The target was RS21-C6, a bacterial protein, or possibly one domain of it. Its binding site was mostly helical, with hydrophobic side chains set among many acidic ones and a tryptophan presented on a loop.

Target sequence: MAHLKDKPTLTDLQQYMDAVCKERGWNTNNPLETFLLFSEEIGELAKAIRNHRGLYQEAAKANQKSVSIRQNLEEEFADVLGYILDLANQLDINLEQAFRDKEAVNEKREWS

The binder was a 124-residue nanobody, which started as: DVQLVESGGGLVQPGGSLRLSCAASGRTFDVVQMGWFRQAPGKEREFIGAIWLLVGSAYYAVSEKGRFTISRDNSKNTLYLQMNSLRPEDTAVYYCAALTKSLTPFTVETVSYWGQGTLVTVSS

Predicted starting complex, target first:
Amino acid sequence: MAHLKDKPTLTDLQQYMDAVCKERGWNTNNPLETFLLFSEEIGELAKAIRNHRGLYQEAAKANQKSVSIRQNLEEEFADVLGYILDLANQLDINLEQAFRDKEAVNEKREWS
Amino acid sequence: DVQLVESGGGLVQPGGSLRLSCAASGRTFDVVQMGWFRQAPGKEREFIGAIWLLVGSAYYAVSEKGRFTISRDNSKNTLYLQMNSLRPEDTAVYYCAALTKSLTPFTVETVSYWGQGTLVTVSS
């Protein structure tokens, strides 16, 4: 059983997601399909953000409270992050290192 | 709401094949995965496998031995279960299921919508 540490690093989250995908039988070797699923989830996050901003959704208001709207927004952020972790794992990208390397480059440009 | 209607069940001899269908209707836009479960007499409902609807990729329970194939119609909300080399122990009610939550394991507890089931009997 995969276990998530109490205060996981970004690498810990990547390792956890890889283990979870394997336990659940989800394909960990098809980044194009994973990207399409991620793209769909970005749309779900956009809907969750709209609902959070209080845009009128008559059906949503009839079936959801403000607590439920917040919970859904949190879940969509978690799902989007999950797909990013999964994609990175499938493409052998260490997200922490990639982020650090890019920021080091950005700092040099700003200085010049 | 989503409605799921299974068909194609029946009596088949050992070694035979059957193809089950599940027609989905209603608010199917929110459905992320569809899948199959079965319940043999006196046993708990058991996951067989599922398909990610957007991309068409199927996956199967770890215990699945490769005799069953899940597919779908690209232009319609119809899910299929092709069952080959059927054995008497495959006798069960087969249920179609839909899940509306992403990155969620497909279990009896997580299913969003169930069909009413179709009986498959494998007997001489």

Numbering is sequential along each chain and follows no antibody scheme. All structures and outcomes were computed, with each effect judged from a predicted interface and nothing measured in the lab.

At the start, the binder's CDR2 laid Trp52, Leu54, Val55 and Tyr59 across a target patch that included Trp26, Leu36 and Leu37. CDR3 reached target Arg24, Glu41, Glu75 and the surface around Tyr83, while CDR1 lay near target Glu44 and Lys47. Each step edited the running best and was compared with it.

## Step 1: L103M and S112D

With L103M and S112D together, predicted binding was improved. In CDR3, Leu103 had rested against target Trp26, Asp79, Gly82 and Tyr83, with a backbone hydrogen bond to Arg24. Methionine lost that bond but kept the packing and reached target Met17, while binder Ser102 settled against Tyr83. Position 112 made no lasting contact with either side chain. A better fit of the flexible methionine was a plausible cause, though neither edit was tested alone. Both were carried forward.

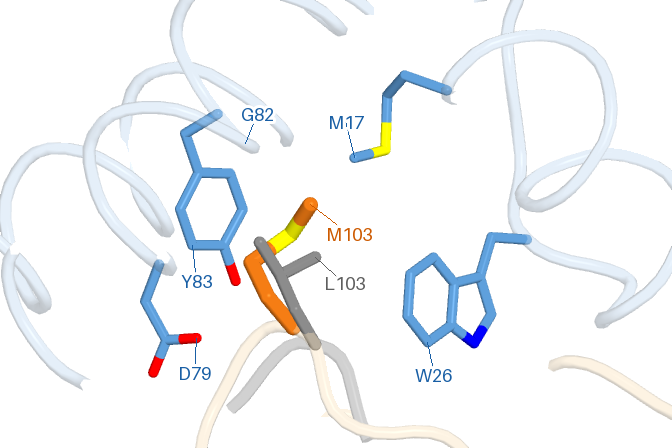
L103M beside target Met17, Trp26 and Tyr83, with the old side chain gray, the new one orange and target residues blue. Each close-up shows one of several predicted models, with close polar atoms joined by dashes; the discussion ignores those that don't recur across predictions.

## Step 2: S57F

S57F, in CDR2, gave a poorer predicted binder and was dropped. Serine had hydrogen-bonded to target Glu33, whereas phenylalanine lay against target Trp26 and Asn27. Binder Ser102 also lost its packing with target Tyr83. The ring's new contacts apparently did not repay the loss of a hydroxyl paired with a carboxylate.

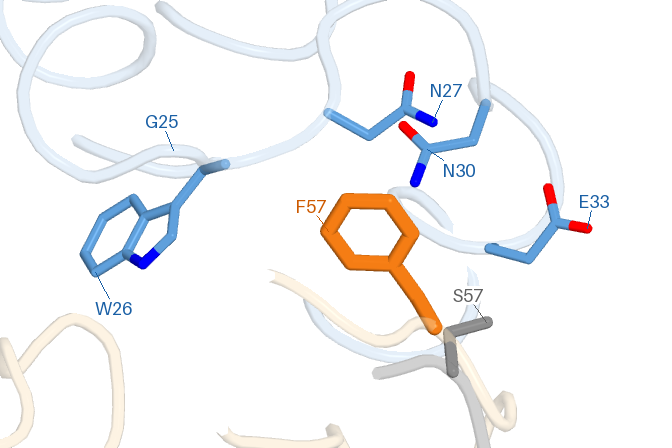
S57F with target Trp26, Asn27 and Glu33.

## Step 3: V55L and S102T

The combination of V55L and S102T scored below the running best. Leu55 touched the same target residues as valine, Glu33, Leu36 and Leu37, but its CDR2 neighbor Leu54 lost contact with Leu37. Thr102 kept serine's hydrogen bonds to target Glu41 and Tyr83 and also met Leu37. Two enlarged side chains may have crowded that target leucine. Neither edit was kept.

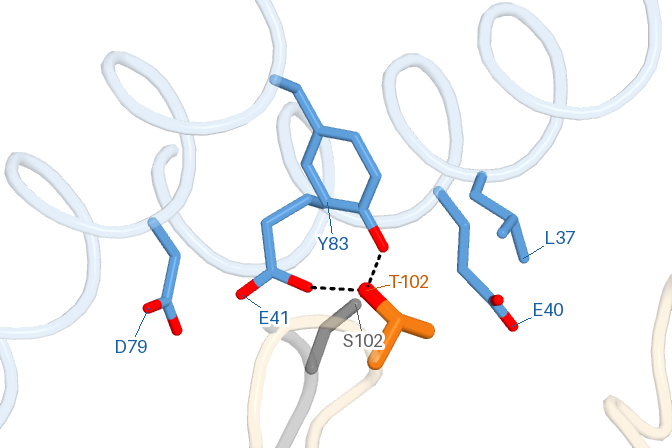
S102T with target Leu37, Glu41 and Tyr83.

## Step 4: T100L

After T100L, predicted binding was essentially unchanged. Neither threonine nor leucine at this CDR3 position held a stable contact with the target, so the added hydrophobic surface probably had nothing to cover. Thr100 stayed.

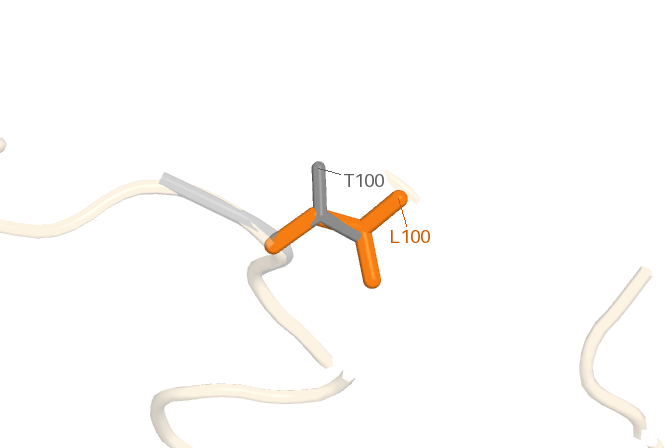
T100L, with no target residue near enough to draw.

## Step 5: Y59H

Y59H was expected to reduce affinity. In CDR2, tyrosine had covered both Gly25 and Trp26 of the target loop, but histidine touched only Trp26. The hydrogen bond from binder Ser102 to target Tyr83 also disappeared. The smaller, more polar ring seemed to cover the loop less well, and Tyr59 was retained.

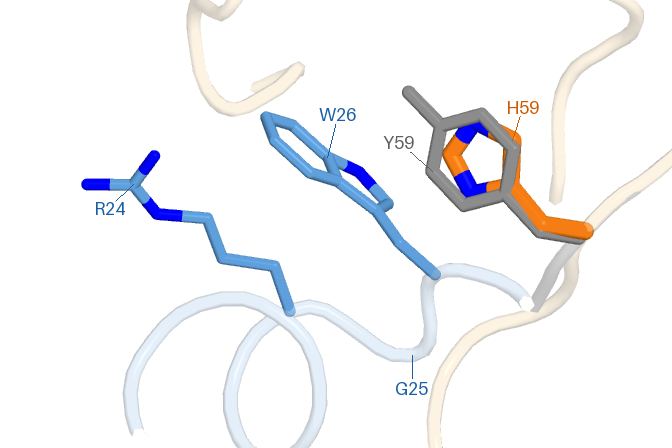
Y59H with target Arg24, Gly25 and Trp26.

## Step 6: D30S and V55I

D30S with V55I scored about level with the running best. Asp30 in CDR1, initially salt-bridged to target Lys47, only grazed it by now, and serine found no steady partner. Ile55 preserved valine's contacts with target Glu33, Leu36 and Leu37, as might be expected of a similar branched hydrophobic residue. Neither edit was adopted.

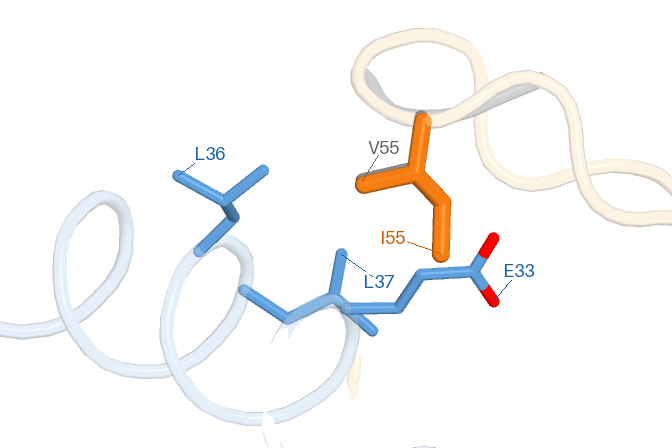
V55I with target Glu33, Leu36 and Leu37.

## Step 7: S57K and S102Y

Predicted binding was greatly reduced by S57K and S102Y. Lys57 gave up serine's hydrogen bond and merely brushed target Thr28 and Glu33. Tyr102 leaned on target Leu37, Glu40 and Tyr83 but lost the bonds to Glu41 and Tyr83. Losing hydrogen bonds at both positions probably outweighed a new salt bridge from binder Lys101 to target Glu76. The pair was discarded.

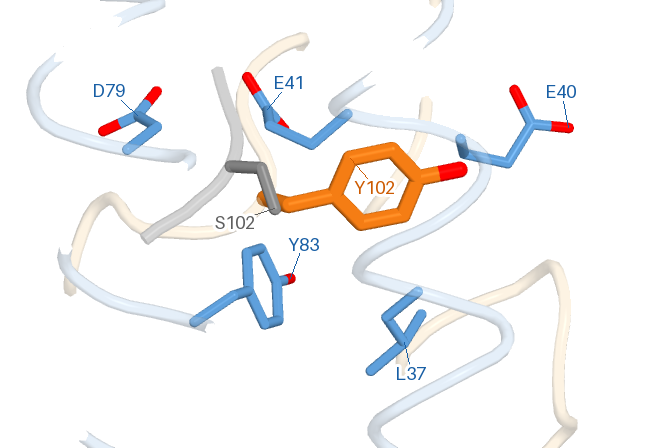
S102Y with target Leu37, Glu40, Glu41 and Tyr83.

## Step 8: S102N

S102N produced a better predicted binder. Serine's contacts with target Glu41 and Tyr83 gave way to a hydrogen bond from asparagine to Glu40, and binder Lys101 gained a salt bridge to target Glu76. The slightly longer amide may have let CDR3 sit more favorably against the acidic helices while still donating a hydrogen bond. Asn102 joined the running best.

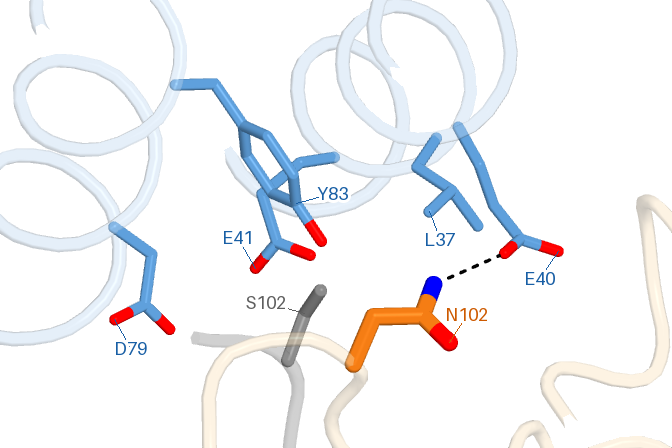
S102N with target Glu40, Glu41 and Tyr83.

## Step 9: Y59R and N102R

Y59R plus N102R scored far below the running best and was set aside. Tyr59 had covered target Gly25 and Trp26, and Asn102 had bonded to Glu40. The variant could not be placed reliably, so no new contacts could explain the result. Adding positive charge against an acidic target was evidently not sufficient.

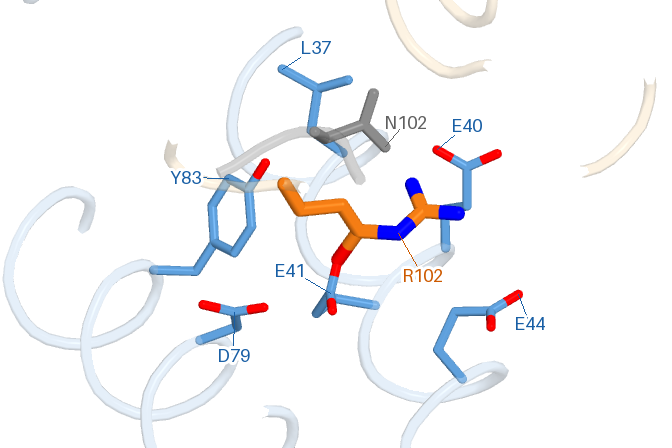
N102R with target Glu40, Glu41, Glu44 and Asp79.

## Step 10: W52Y and Y59I

Together, W52Y and Y59I made a much poorer predicted binder. Trp52 had spanned target Trp26 and Leu37, whereas tyrosine reached only Leu37. Ile59 held on to target Trp26 but lost Gly25. Although binder Asn102 gained packing against target Tyr83, shrinking both CDR2 aromatics probably left the target loop poorly covered. Neither edit went forward.

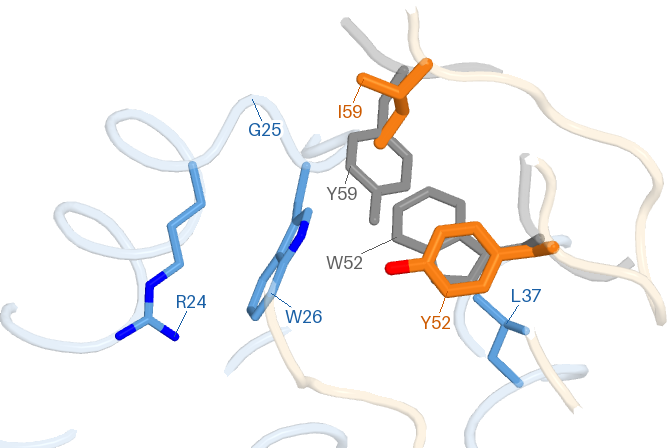
W52Y and Y59I with target Gly25, Trp26 and Leu37.

## Step 11: L54Y and Y59A

L54Y and Y59A were expected to reduce affinity sharply and were not kept. Leu54 had nestled against target Leu36, Leu37 and Glu40, and Tyr59 against the target loop. No dependable pose emerged for the variant. Extra bulk at 54 and a missing ring at 59 were both possible causes, but could not be separated.

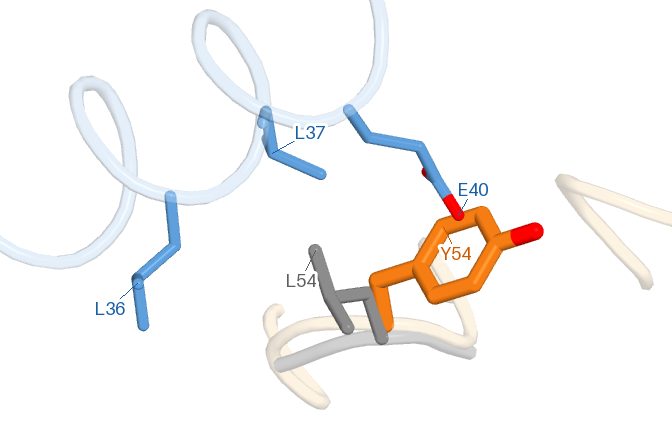
L54Y laid onto the earlier design's pose, with target Leu36, Leu37 and Glu40.

## Step 12: L54Y and N102I

When L54Y was paired with N102I, predicted binding was strongly reduced. The variant's placement was too uncertain to read contacts from. Isoleucine's side chain could not have replaced asparagine's hydrogen bond to target Glu40, and tyrosine may have fitted poorly in Leu54's place. Since L54Y never appeared alone, its share remained unknown. The running best stood.

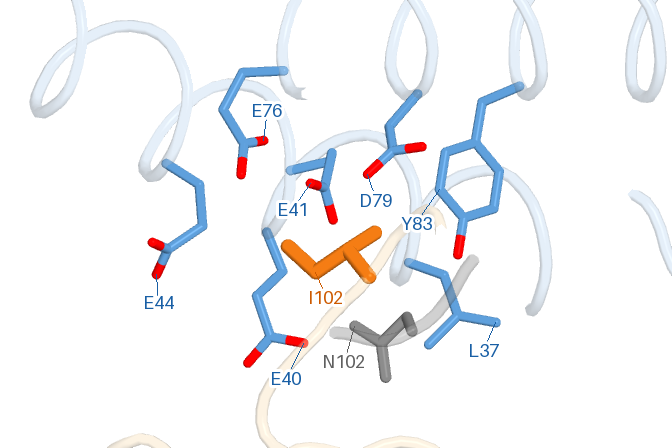
N102I laid onto the earlier design's pose, with target Leu37, Glu40 and Tyr83.

## Step 13: W52L

On its own, W52L scored below the running best. Leucine lost tryptophan's contact with target Trp26 and only skimmed Glu33 and Leu37, although binder Asn102 picked up target Tyr83. This suggested that bridging the target's loop and helix took the broad indole ring. Trp52 remained.

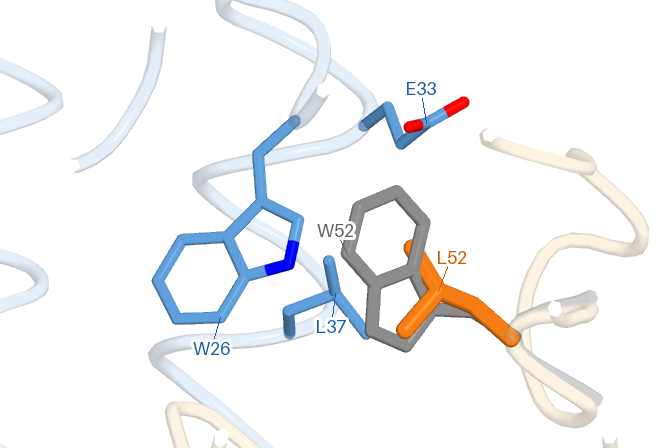
W52L with target Trp26, Glu33 and Leu37.

## Step 14: Y59S

The Y59S variant was a poorer predicted binder and was dropped. Where tyrosine had lain against target Gly25 and Trp26, serine made only glancing contact with them and Arg24. Elsewhere, binder Asp30 regained its salt bridge to target Lys47, and binder Asn102 met target Tyr83. As with histidine, reduced coverage of the loop was the likely cost.

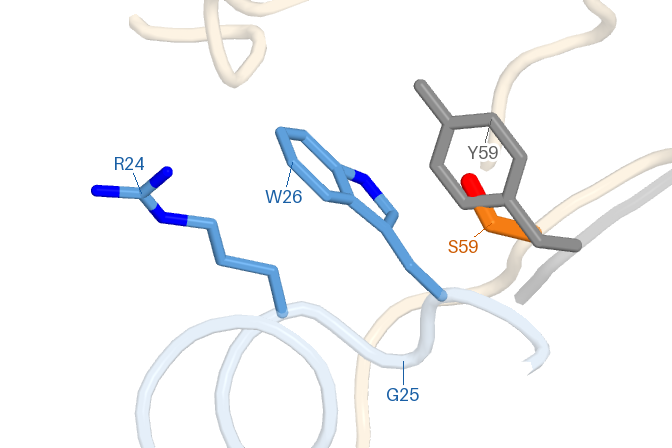
Y59S with target Arg24, Gly25 and Trp26.

## Step 15: M103Y

Predicted binding was reduced by M103Y. Tyrosine kept methionine's contacts with target Trp26, Asp79, Gly82 and Tyr83, and hydrogen-bonded to the Gly82 backbone. It also reached target Met17, which Met103 was no longer packing against. These contacts did not explain the outcome, though a rigid ring may have been harder to accommodate. Met103 was kept.

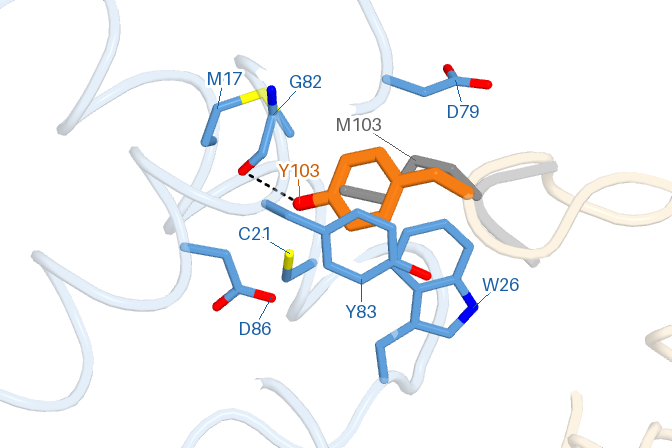
M103Y with target Met17, Trp26, Gly82 and Tyr83.

## Step 16: N102G

N102G was expected to reduce affinity. Glycine lost the hydrogen bond to target Glu40 and scarcely reached Glu41, Asp79 and Tyr83. The salt bridge between binder Lys101 and target Glu76 went too. Both interactions had arrived with asparagine, which supported the idea that it helped position CDR3. Asn102 stayed.

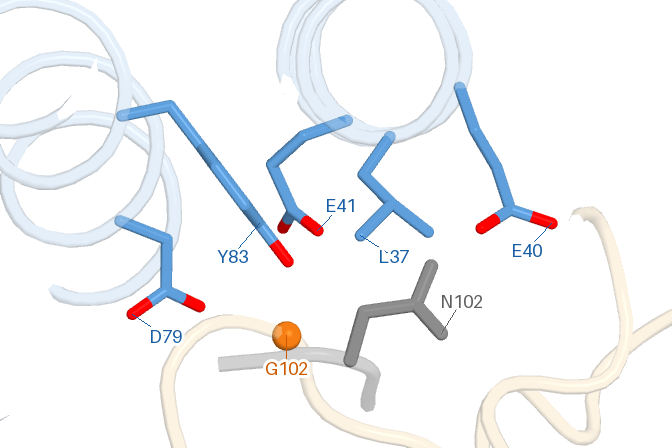
N102G with target Glu40, Glu41, Asp79 and Tyr83.

## Step 17: P105D

P105D scored far below the running best and was rejected. Proline in CDR3 had rested on target Arg24. An aspartate might seem a natural partner for arginine, but the variant had no trustworthy pose from which to judge that. It may have lost a useful backbone constraint, or suffered from bringing negative charge to an acidic site.

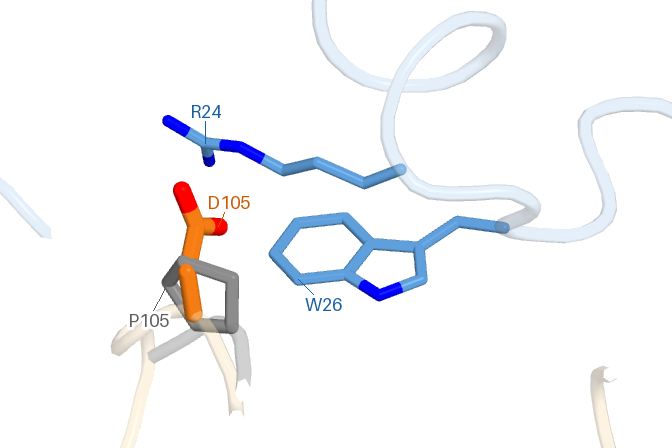
P105D laid onto the earlier design's pose, with target Arg24 and Trp26.

## Step 18: V32K

V32K was expected to enhance affinity. Valine in CDR1 had hardly reached target Glu40, whereas lysine lay along it and formed salt bridges with both Glu40 and Glu44. Its length and charge probably suited this acidic stretch of helix, and little existing contact had to be sacrificed. Lys32 was carried forward.

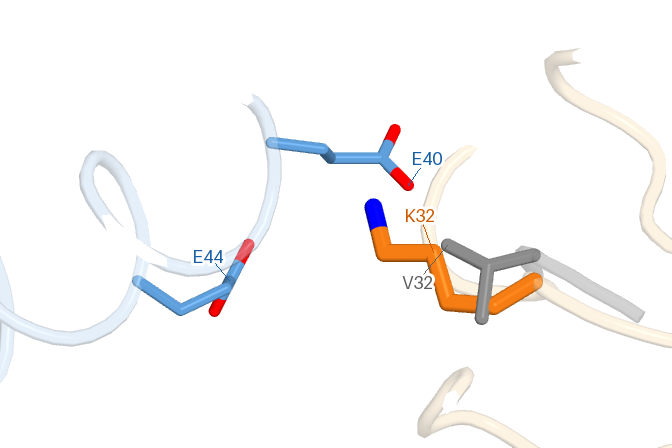
V32K with target Glu40 and Glu44.

## Step 19: P105K

With P105K, predicted binding was reduced. Lysine lay against target Arg24 as proline had, and binder Met103 regained target Met17, so the contacts offered no clear explanation. Both an acidic and a basic replacement had now fared worse, hinting that proline's rigidity mattered. Pro105 was retained.

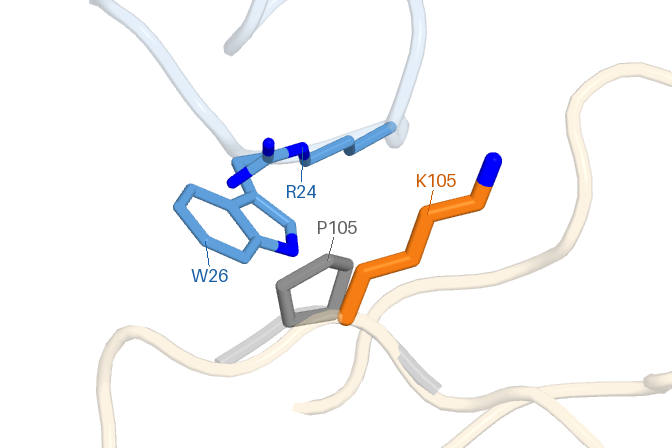
P105K with target Arg24 and Trp26.

## The final design

The overall best carried V32K, S102N, L103M and S112D. It was a far better predicted binder than the start, and its interface was modelled with confidence.

Final sequence: DVQLVESGGGLVQPGGSLRLSCAASGRTFDVKQMGWFRQAPGKEREFIGAIWLLVGSAYYAVSEKGRFTISRDNSKNTLYLQMNSLRPEDTAVYYCAALTKNMTPFTVETVDYWGQGTLVTVSS

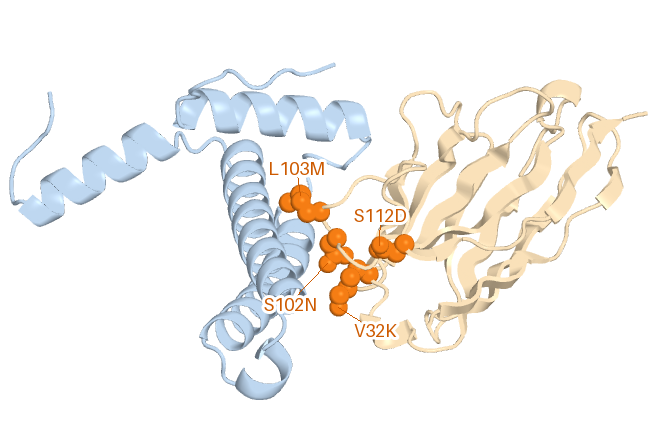
The whole final complex, with the target pale blue, the binder pale orange and side chains that differ from the start as orange spheres.

## What this target wanted

The predictions favored large aromatics at binder positions 52 and 59, with tryptophan spanning target Trp26 and Leu37 and tyrosine covering Gly25 and Trp26. Beside them, aliphatic Leu54 and Val55 covered target Leu36 and Leu37, and isoleucine appeared tolerable at 55. In CDR3, flexible methionine was preferred to tyrosine at 103, and proline to either charged residue tried at 105.

Around this core, the predictions favored donors and positive charges that reached particular target carboxylates: binder Ser57 to Glu33, Asn102 to Glu40, and Lys32 to Glu40 and Glu44. Binder Lys101, never itself edited, paired with target Glu75 and Glu76.

The changes to avoid, by these predictions, were smaller residues at 52 or 59, an aromatic ring at 57 or 103, glycine at 102 and loss of Pro105. Tyrosine at 54, lysine at 57 and bulky residues at 102 also looked unfavorable, though they were seen only in paired edits.